# Antibody Fv edits against Helicobacter ZapA

The target is the Helicobacter cell division protein ZapA: MDNILRVCIVGRHYDIPTQEISQETLISLNHLIDENQNINPKDLLQAFLEASEISNTLKTTIQKANQILESNKNP

Starting Fv, with VH and VL each numbered sequentially: VH: EVQLVESGGGLVQPGRSLKLSCLASGSTELISTSKWIRQAPGKGLEWVASIKSSNGETYYADTVKGRFTISRDNARNTLYLQMTSLRSEDTALYYCAAFRVGVGGKQEDFWGPGTVVTVSS VL: EIVLTQSPTTMAASPGEKVTLNCLASSSVSSITWYQQKSGASPKLWIYGTSNLASGVPNRFSGSGSGTSYSLAISSMEAEDVATYYCLHFSSNNVYTFGAGTKLELK

A model of the two together, with the target as the first chain:
């Protein structure tokens, strides 16, 4: 019971188990919930695009760092 | 477990400006919406402005659009209301309020004691 | 552009009486929130989502309604229930609309 966060998106209810998400993710999710317990689809899409863009940038940065390490290893 | 304290109210002449502050303390991380709500003497509650934590979007009552600006400084845990072109109709007790979803998915809100703004010649 | 009309404006009730406060919306809404404000104090969230009691609200309180007609009921009036009660609608356009309030007094 205390491990579930219930939200409404376009009239449908979703139960989100909170035990296996980080506190930072829970904070971000809570920020999207309005006083009708709804998440606005536009806000959700915006949050997804932002998170996805950060994730892709991080992946590219890690790839560049690994390439530098491999080139130094076998000059 | 969230405490809100407003400040910055006072007596001002019509046409002047004031900036209100609301300092938040306690467990503020889950707050999703912060608001200013006012109450004229002997009258009911009137929403003034709100700001969303998720994206910083702001919303205003028609009676204050173009004159009032809500903003938030997350580093200082402070909500602001910049008021310009004040009118006698803006005379009220101004409350800061915050909304979150708490334990068990229950809604919680928190209100400060308010700060008085008096607009009079 | 929702207008909330609360009735009656003022109501008096004796201890133990059933109390019903009404909130009429100018067009259909999906839910109503209720606030309690005691004299000299800040408002408190009382009922949200039409019928959910906020934390600490006594079980003698209930909320109901649909469409345009909503109510807050007290099954048995107590002295501590003396307050002004406001209904509120929060729209999908992020607009908050309060009713004018009903002042509940002890008879």
């Amino acid at each position: 019971m205390d491990n579930i966060l219930r939200v409404c998106i376009v009239g449908r209810h979703y139960d989100i188990p909170t035990q296996e998400i980080s506190q930072e993710t829970l904070i971000s999710l809570n920020h999207l919930i309005d006083e009708n317990q709804n998440i606005n689809p536009k806000d959700l899409l915006q949050a997804f695009l932002e998170a996805s863009e950060i994730s892709n940038t991080l992946k590219t940065t890690i790839q560049k760092a690994n390439q530098i390490l491999e080139s130094n290893k076998n000059p | 477990e969230v405490q809100l304290v407003e400040s910055g109210g006072g007596l001002v002449q019509p046409g002047r400006s004031l900036k209100l502050s609301c300092l938040a303390s306690g467990s503020t991380e889950l707050i999703s919406t912060s608001k200013w709500i006012r109450q004229a003497p002997g009258k009911g509650l009137e929403w003034v402005a709100s700001i969303k934590s998720s994206n910083g979007e702001t919303y205003y009552a028609d009676t204050v659009k173009g004159r009032f600006t809500i903003s938030r400084d997350n580093a200082r845990n402070t909500l602001y209301l910049q008021m310009t072109s004040l009118r006698s109709e803006d005379t009220a007790l101004y409350y800061c309020a915050a909304f979150r979803v708490g334990v068990g998915g229950k809604q919680e809100d928190f209100w400060g004691p308010g700060t008085v703004v008096t607009v009079s010649s | 552009e929702i207008v909330l009309t609360q009735s009656p404006t003022t109501m008096a009730a004796s201890p133990g009486e059933k109390v019903t406060l009404n909130c009429l919306a100018s067009s259909s809404v999906s839910s109503i929130t209720w606030y309690q404000q005691k004299s000299g104090a800040s408002p408190k969230l009382w009922i949200y989502g039409t019928s959910n009691l906020a934390s600490g609200v006594p079980n003698r309180f209930s909320g109901s309604g649909s469409g345009t007609s909503y109510s807050l009921a007290i099954s048995s009036m107590e002295a501590e229930d003396v307050a002004t009660y406001y209904c509120l609608h929060f729209s999908s356009n992020n607009v908050y609309t309060f009713g004018a309030g009903t002042k509940l007094e002890l008879k």

All structures and binding outcomes here are computed predictions, and none comes from an experiment.

## VH p.Ser32His, p.Phe99Met and p.Val101Asp

Predicted affinity decreases sharply, and the starting Fv remains the working design. In it, VH Ser32 packs against ZapA His31 and hydrogen-bonds to the Ile33 backbone, while VH Phe99 rests on ZapA Asp34 and Glu35, and VH Val101 on ZapA Ile33. The mutant has no reliable pose to show which edit is responsible.

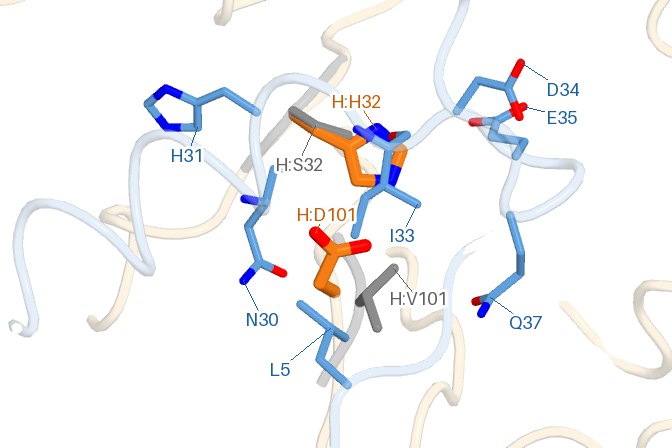
VH p.Val101Asp and p.Ser32His overlaid on the earlier pose near ZapA His31 and Ile33, with old side chains gray, new ones orange and target residues blue. Here and below, any dashes link polar atoms that lie close in one sampled model; some don't hold up in repeat predictions, and the text doesn't count them.

## VH p.Gly105Asn

This edit is predicted to strengthen binding and joins the working design. Glycine in this CDR-H3 position only grazes ZapA Gln37. Asparagine hydrogen-bonds to the backbone of ZapA Ile4 and Arg6 and packs on Leu5, while its own backbone bonds to Gln37. An amide both donates and accepts hydrogen bonds, which probably suits this target strand.

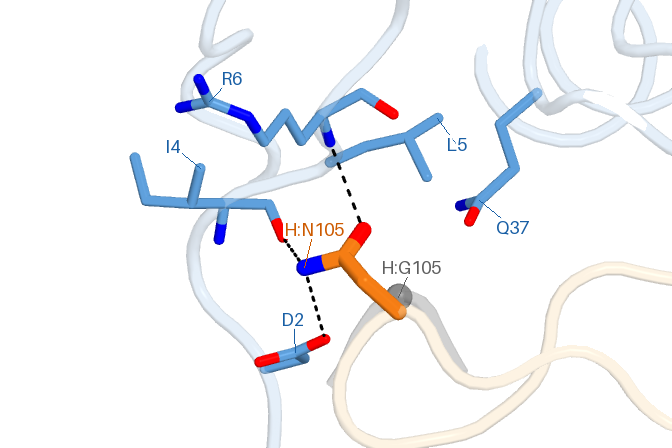
VH p.Gly105Asn beside ZapA Ile4, Leu5, Arg6 and Gln37.

## VH p.Lys52Arg

Predicted affinity is essentially unchanged, so lysine stays. In CDR-H2 it brushes ZapA Leu32, Asp34 and Asp43. Arginine hydrogen-bonds to the backbone of ZapA His31, Leu32 and Ile33 and packs on Asp34, but these added contacts bring no evident gain.

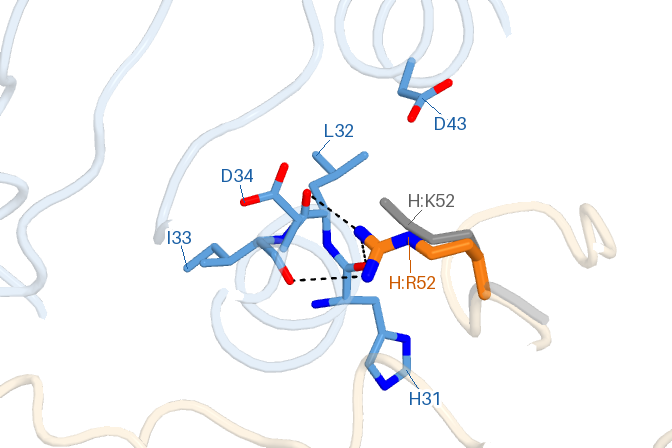
VH p.Lys52Arg with ZapA His31 through Asp34 and Asp43.

## VH p.Asn105Lys

The mutant ranks worse and is dropped. Lysine lies along ZapA Ile4, Leu5 and Arg6 without asparagine's hydrogen bonds, and VH Gln107 shifts its packing from ZapA Gln37 to Glu35. Packing alone seems a poor substitute for bonding to the strand.

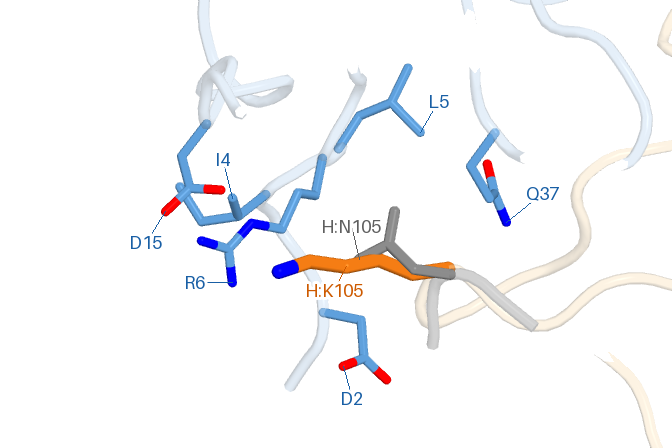
VH p.Asn105Lys against ZapA Ile4, Leu5 and Arg6.

## VH p.Ser32Tyr, p.Gly104Ala and p.Asn105Glu

These edits come out far behind in the prediction and are discarded. No dependable pose emerges. Tyrosine may crowd the site by ZapA His31, alanine restricts the loop near ZapA Asp2, and glutamate lacks asparagine's side-chain donor, but their effects cannot be separated.

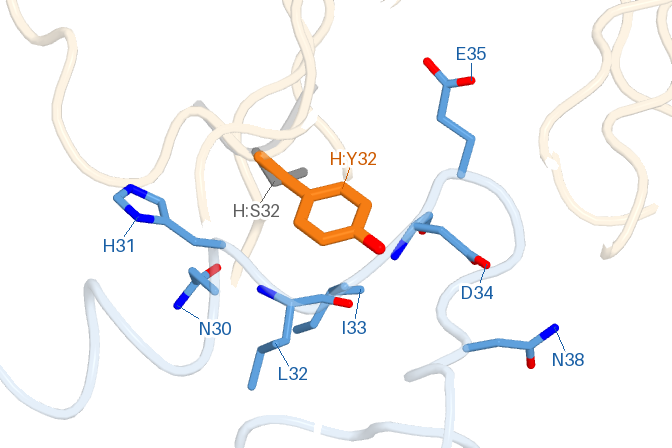
VH p.Ser32Tyr overlaid on the earlier pose near ZapA His31 and Ile33.

## VH p.Phe99Val, p.Gly102Tyr and p.Gln107Arg

A large decrease in predicted affinity leaves the working design as it is. The edits remove the ring over ZapA Asp34 and Glu35, add bulk at a glycine with no stable target contact, and replace the glutamine bonded to the ZapA Glu35 backbone. The pose is too uncertain to assign a cause.

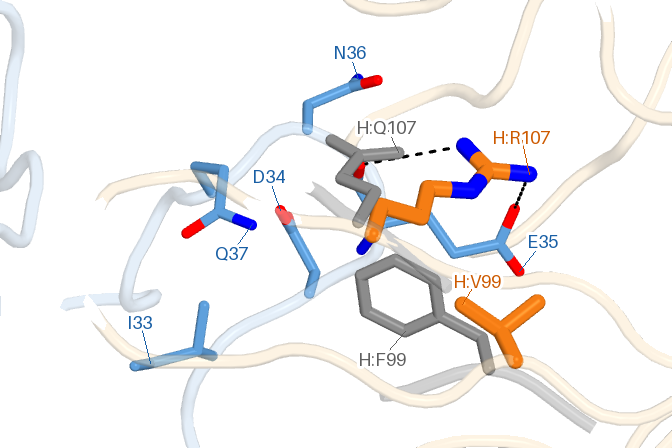
VH p.Gln107Arg and p.Phe99Val near ZapA Ile33 through Gln37.

## VH p.Phe99Tyr and p.Asn105Asp, VL p.Ser31Leu

The combination is predicted to weaken binding and is not kept. Its placement is unresolved. Aspartate has asparagine's shape but cannot donate to the target backbone, one possible cost. The hydroxyl added at VH 99 and the leucine replacing VL Ser31, which skims ZapA Asn36, could also matter.

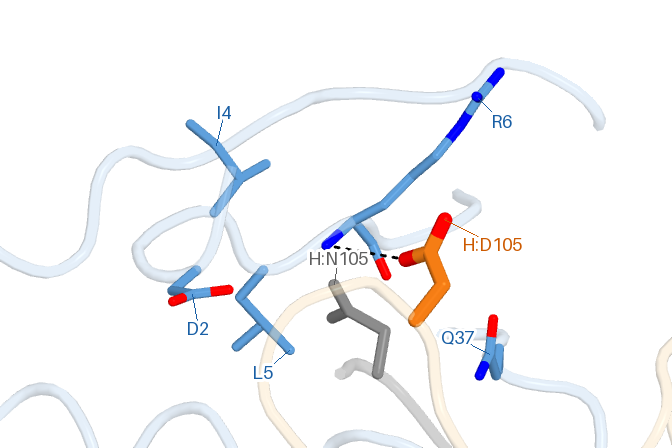
VH p.Asn105Asp near ZapA Ile4, Leu5 and Arg6.

## VH p.Leu30Val and p.Asp109Thr, VL p.Phe90Tyr

The mutant ranks about level with the working design, which stands. VH Val30 keeps ZapA Ile27 but loses Asn30, and neither residue at VH 109 holds a target contact. VL Tyr90 retains ZapA Asp34 and the bond to Asn36 but gives up Glu35. Possibly in compensation, VH Gln107 packs on ZapA Glu35 and VL Ser31 bonds to ZapA Asn36.

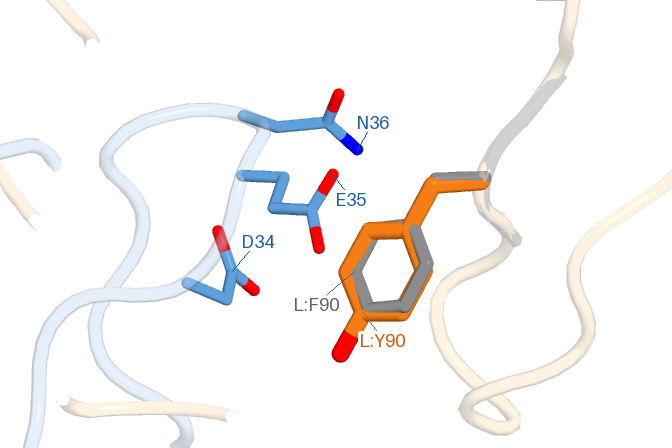
VL p.Phe90Tyr beside ZapA Asp34, Glu35 and Asn36.

## VH p.Ile31Met and p.Lys52Tyr, VL p.Tyr48Ser

Predicted affinity decreases steeply, and the edits are set aside. The original residues touch ZapA only lightly: VH Ile31 at His31, VH Lys52 around Leu32, Asp34 and Asp43, and framework VL Tyr48 at Gln37. Those contacts do not explain the loss, and the mutant yields no trustworthy pose.

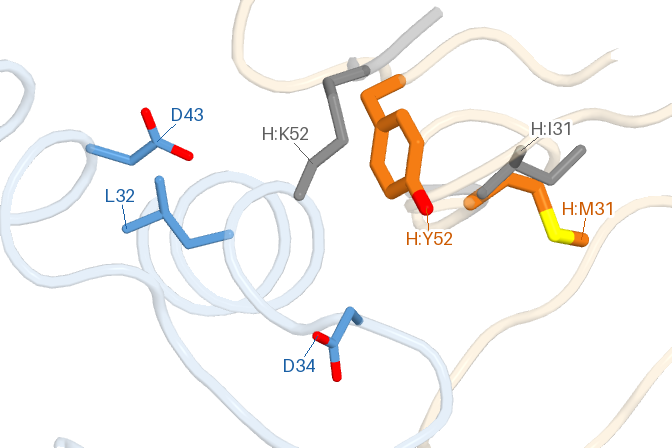
VH p.Lys52Tyr and p.Ile31Met with ZapA Leu32, Asp34 and Asp43.

## VH p.Ile31Ser, p.Ser54His and p.Asn105Gln

This mutant falls behind in the prediction and is dropped. VH His54 adds a bond to the ZapA His31 backbone and reaches Asp43, but VH Ser31 makes no lasting contact. The longer VH Gln105 keeps ZapA Leu5 and the Arg6 bond while losing the bonds to Ile4 and Gln37. VH Glu29, Leu30 and Gln107 also lose packing, so the cost may be shared.

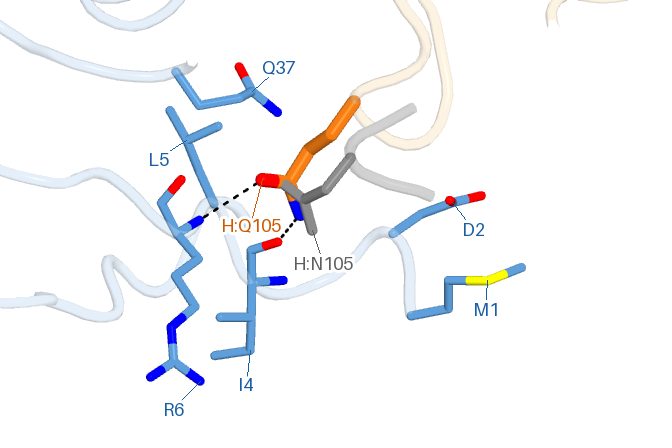
VH p.Asn105Gln along ZapA Ile4, Leu5 and Arg6.

## VH p.Ser32Thr

This edit alone is predicted to weaken binding greatly, so serine stays. Threonine keeps the hydroxyl and adds only a methyl group, yet no convincing pose results. The site against ZapA His31 and the Ile33 backbone probably has little spare room, consistent with the earlier histidine and tyrosine mutants.

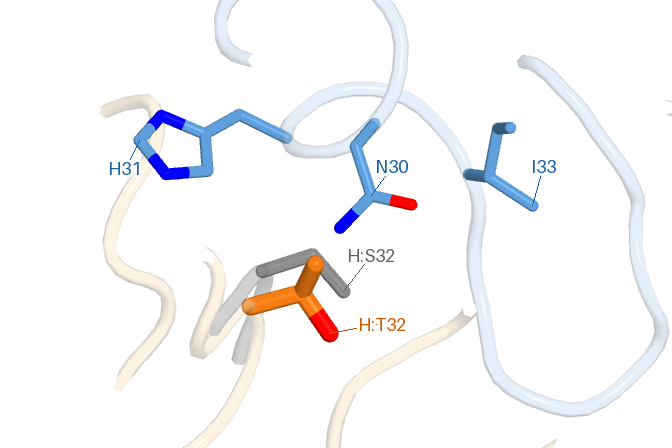
VH p.Ser32Thr near ZapA Asn30, His31 and Ile33.

## VH p.Phe99Ile

Isoleucine ranks worse, and phenylalanine is retained. Packing on ZapA Glu35 survives, but Asp34 is lost, as are the bonds from VH Ser32 to ZapA Ile33 and from VH Asn105 to ZapA Ile4. New CDR-H3 contacts with ZapA Asp2, Ile4 and Glu35 apparently do not compensate. The flat ring may help seat its neighbors.

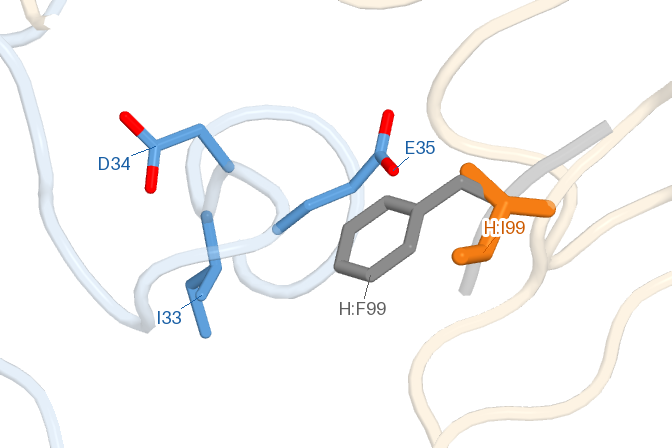
VH p.Phe99Ile beside ZapA Ile33, Asp34 and Glu35.

## VH p.Val101Gly

Predicted affinity decreases, so valine remains. Glycine gives up packing on ZapA Ile33 and Gln37 and makes a backbone bond to Asn30, while VL Ser31 gains a bond to ZapA Asn36. The nonpolar cover appears to be worth more than these bonds.

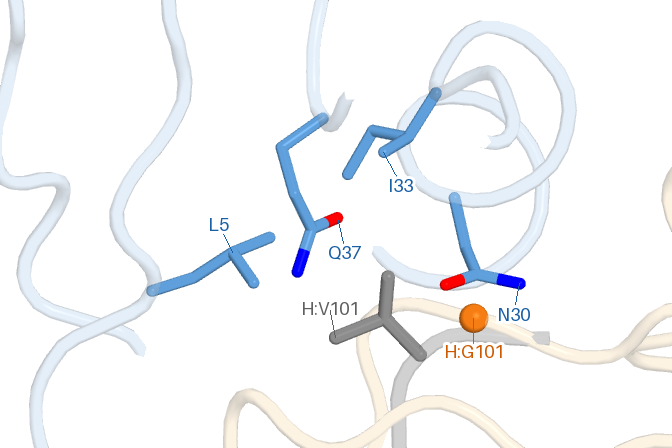
VH p.Val101Gly with ZapA Asn30, Ile33 and Gln37.

## VH p.Gln107Met

Methionine comes out ahead in the prediction and enters the working design. It still packs on ZapA Gln37 but loses glutamine's bond to the Glu35 backbone, and VL Phe90 stops packing on ZapA Glu35. The contacts do not explain the gain, though a nonpolar side chain may be cheaper to bury.

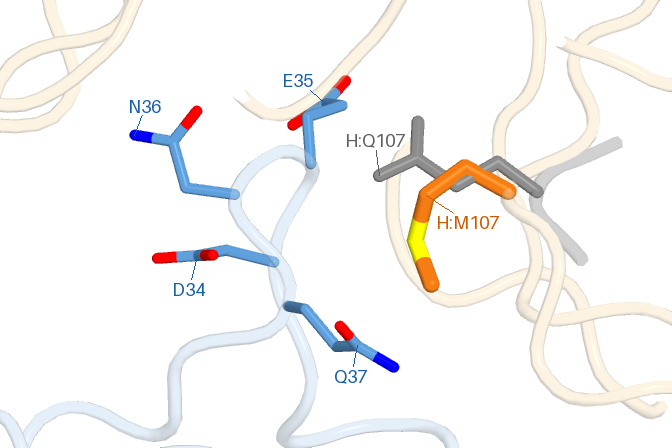
VH p.Gln107Met near ZapA Glu35 and Gln37.

## VH p.Glu29Arg and p.Asn105Thr, VL p.Phe90Leu

The mutant ranks far worse and is discarded. VH Arg29 adds a salt bridge to ZapA Glu24, and VL Leu90 keeps its contacts and adds ZapA Glu35. However, VH Thr105 retains only packing on ZapA Leu5, and VH Gly104 loses its backbone bond to ZapA Asp2. Losing the strand bonds is a plausible cause, although it is not isolated here.

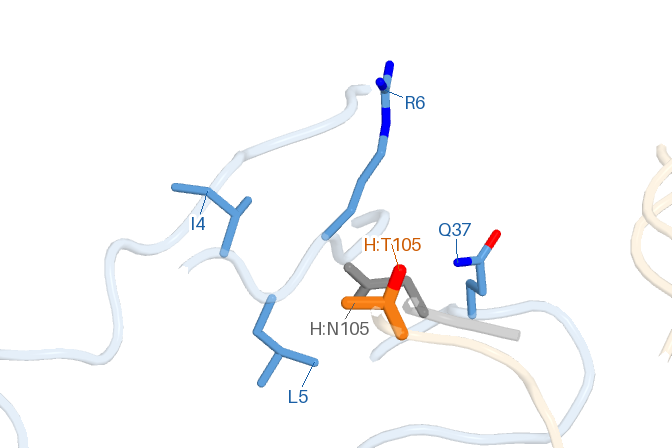
VH p.Asn105Thr beside ZapA Ile4, Leu5 and Arg6.

## VH p.Lys52Arg, p.Ser54Phe and p.Asp109Thr

Predicted affinity increases, and these edits are all kept. VH Arg52 preserves the salt bridge that lysine now makes with ZapA Asp43 and adds bonds to the His31 and Leu32 backbone. VH Phe54 extends serine's packing on ZapA His31 and Leu32 to the helical Asp43, Gln46 and Ala47. VH Thr109 grazes ZapA Glu35, and VH Met107 leaves ZapA Gln37. The broad aromatic contact is an attractive explanation, since the other edits appeared earlier in neutral mutants, but phenylalanine is never tested alone.

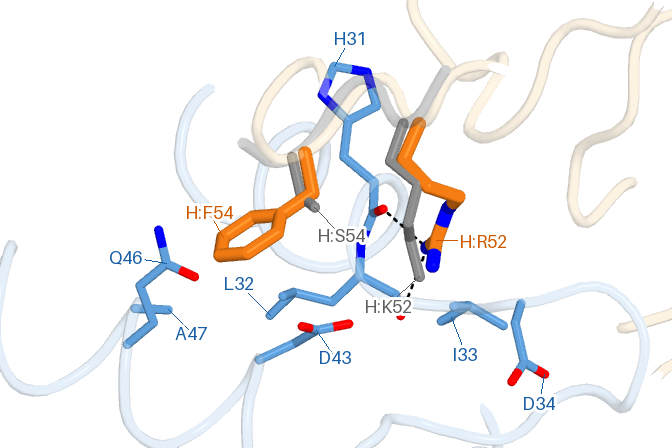
VH p.Ser54Phe and p.Lys52Arg with ZapA His31, Leu32, Asp43, Gln46 and Ala47.

## What ZapA wants from a binder

The best design carries VH p.Lys52Arg, p.Ser54Phe, p.Gly105Asn, p.Gln107Met and p.Asp109Thr. It ranks far better than the start, with moderate confidence in its predicted interface.

Final sequence: VH: EVQLVESGGGLVQPGRSLKLSCLASGSTELISTSKWIRQAPGKGLEWVASIRSFNGETYYADTVKGRFTISRDNARNTLYLQMTSLRSEDTALYYCAAFRVGVGNKMETFWGPGTVVTVSS VL: EIVLTQSPTTMAASPGEKVTLNCLASSSVSSITWYQQKSGASPKLWIYGTSNLASGVPNRFSGSGSGTSYSLAISSMEAEDVATYYCLHFSSNNVYTFGAGTKLELK

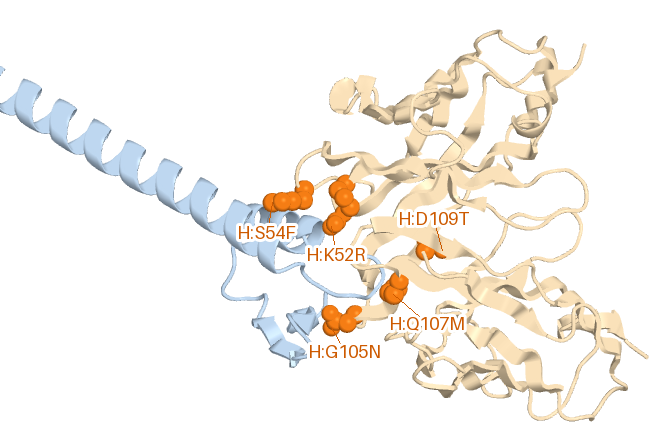
The final complex, with ZapA pale blue, the Fv pale orange and side chains that differ from the start as orange spheres.

The predictions favor a short, neutral amide at VH 105 to bond with the ZapA Ile4–Arg6 backbone, and a small serine at VH 32 against ZapA His31 and Ile33. They favor nonpolar packing along the ZapA Ile33–Gln37 loop, from VH Phe99, Val101 and Met107. Around it, VH Lys35 forms a salt bridge and VL Tyr96 a hydrogen bond with ZapA Glu35, and VL Phe90 covers ZapA Asp34 through Asn36. VH Glu29 and Leu30 rest on the helix at ZapA Ile27. Near ZapA Leu32 and Asp43, the predictions favor VH Arg52 with an aromatic VH Phe54, though only as part of a combined change.

The predictions argue against enlarging VH Ser32, trading the VH Phe99 ring for a branched side chain, stripping VH Val101 or giving up the strand bonds of VH Asn105. An added hydrogen bond or salt bridge does not by itself ensure higher predicted affinity.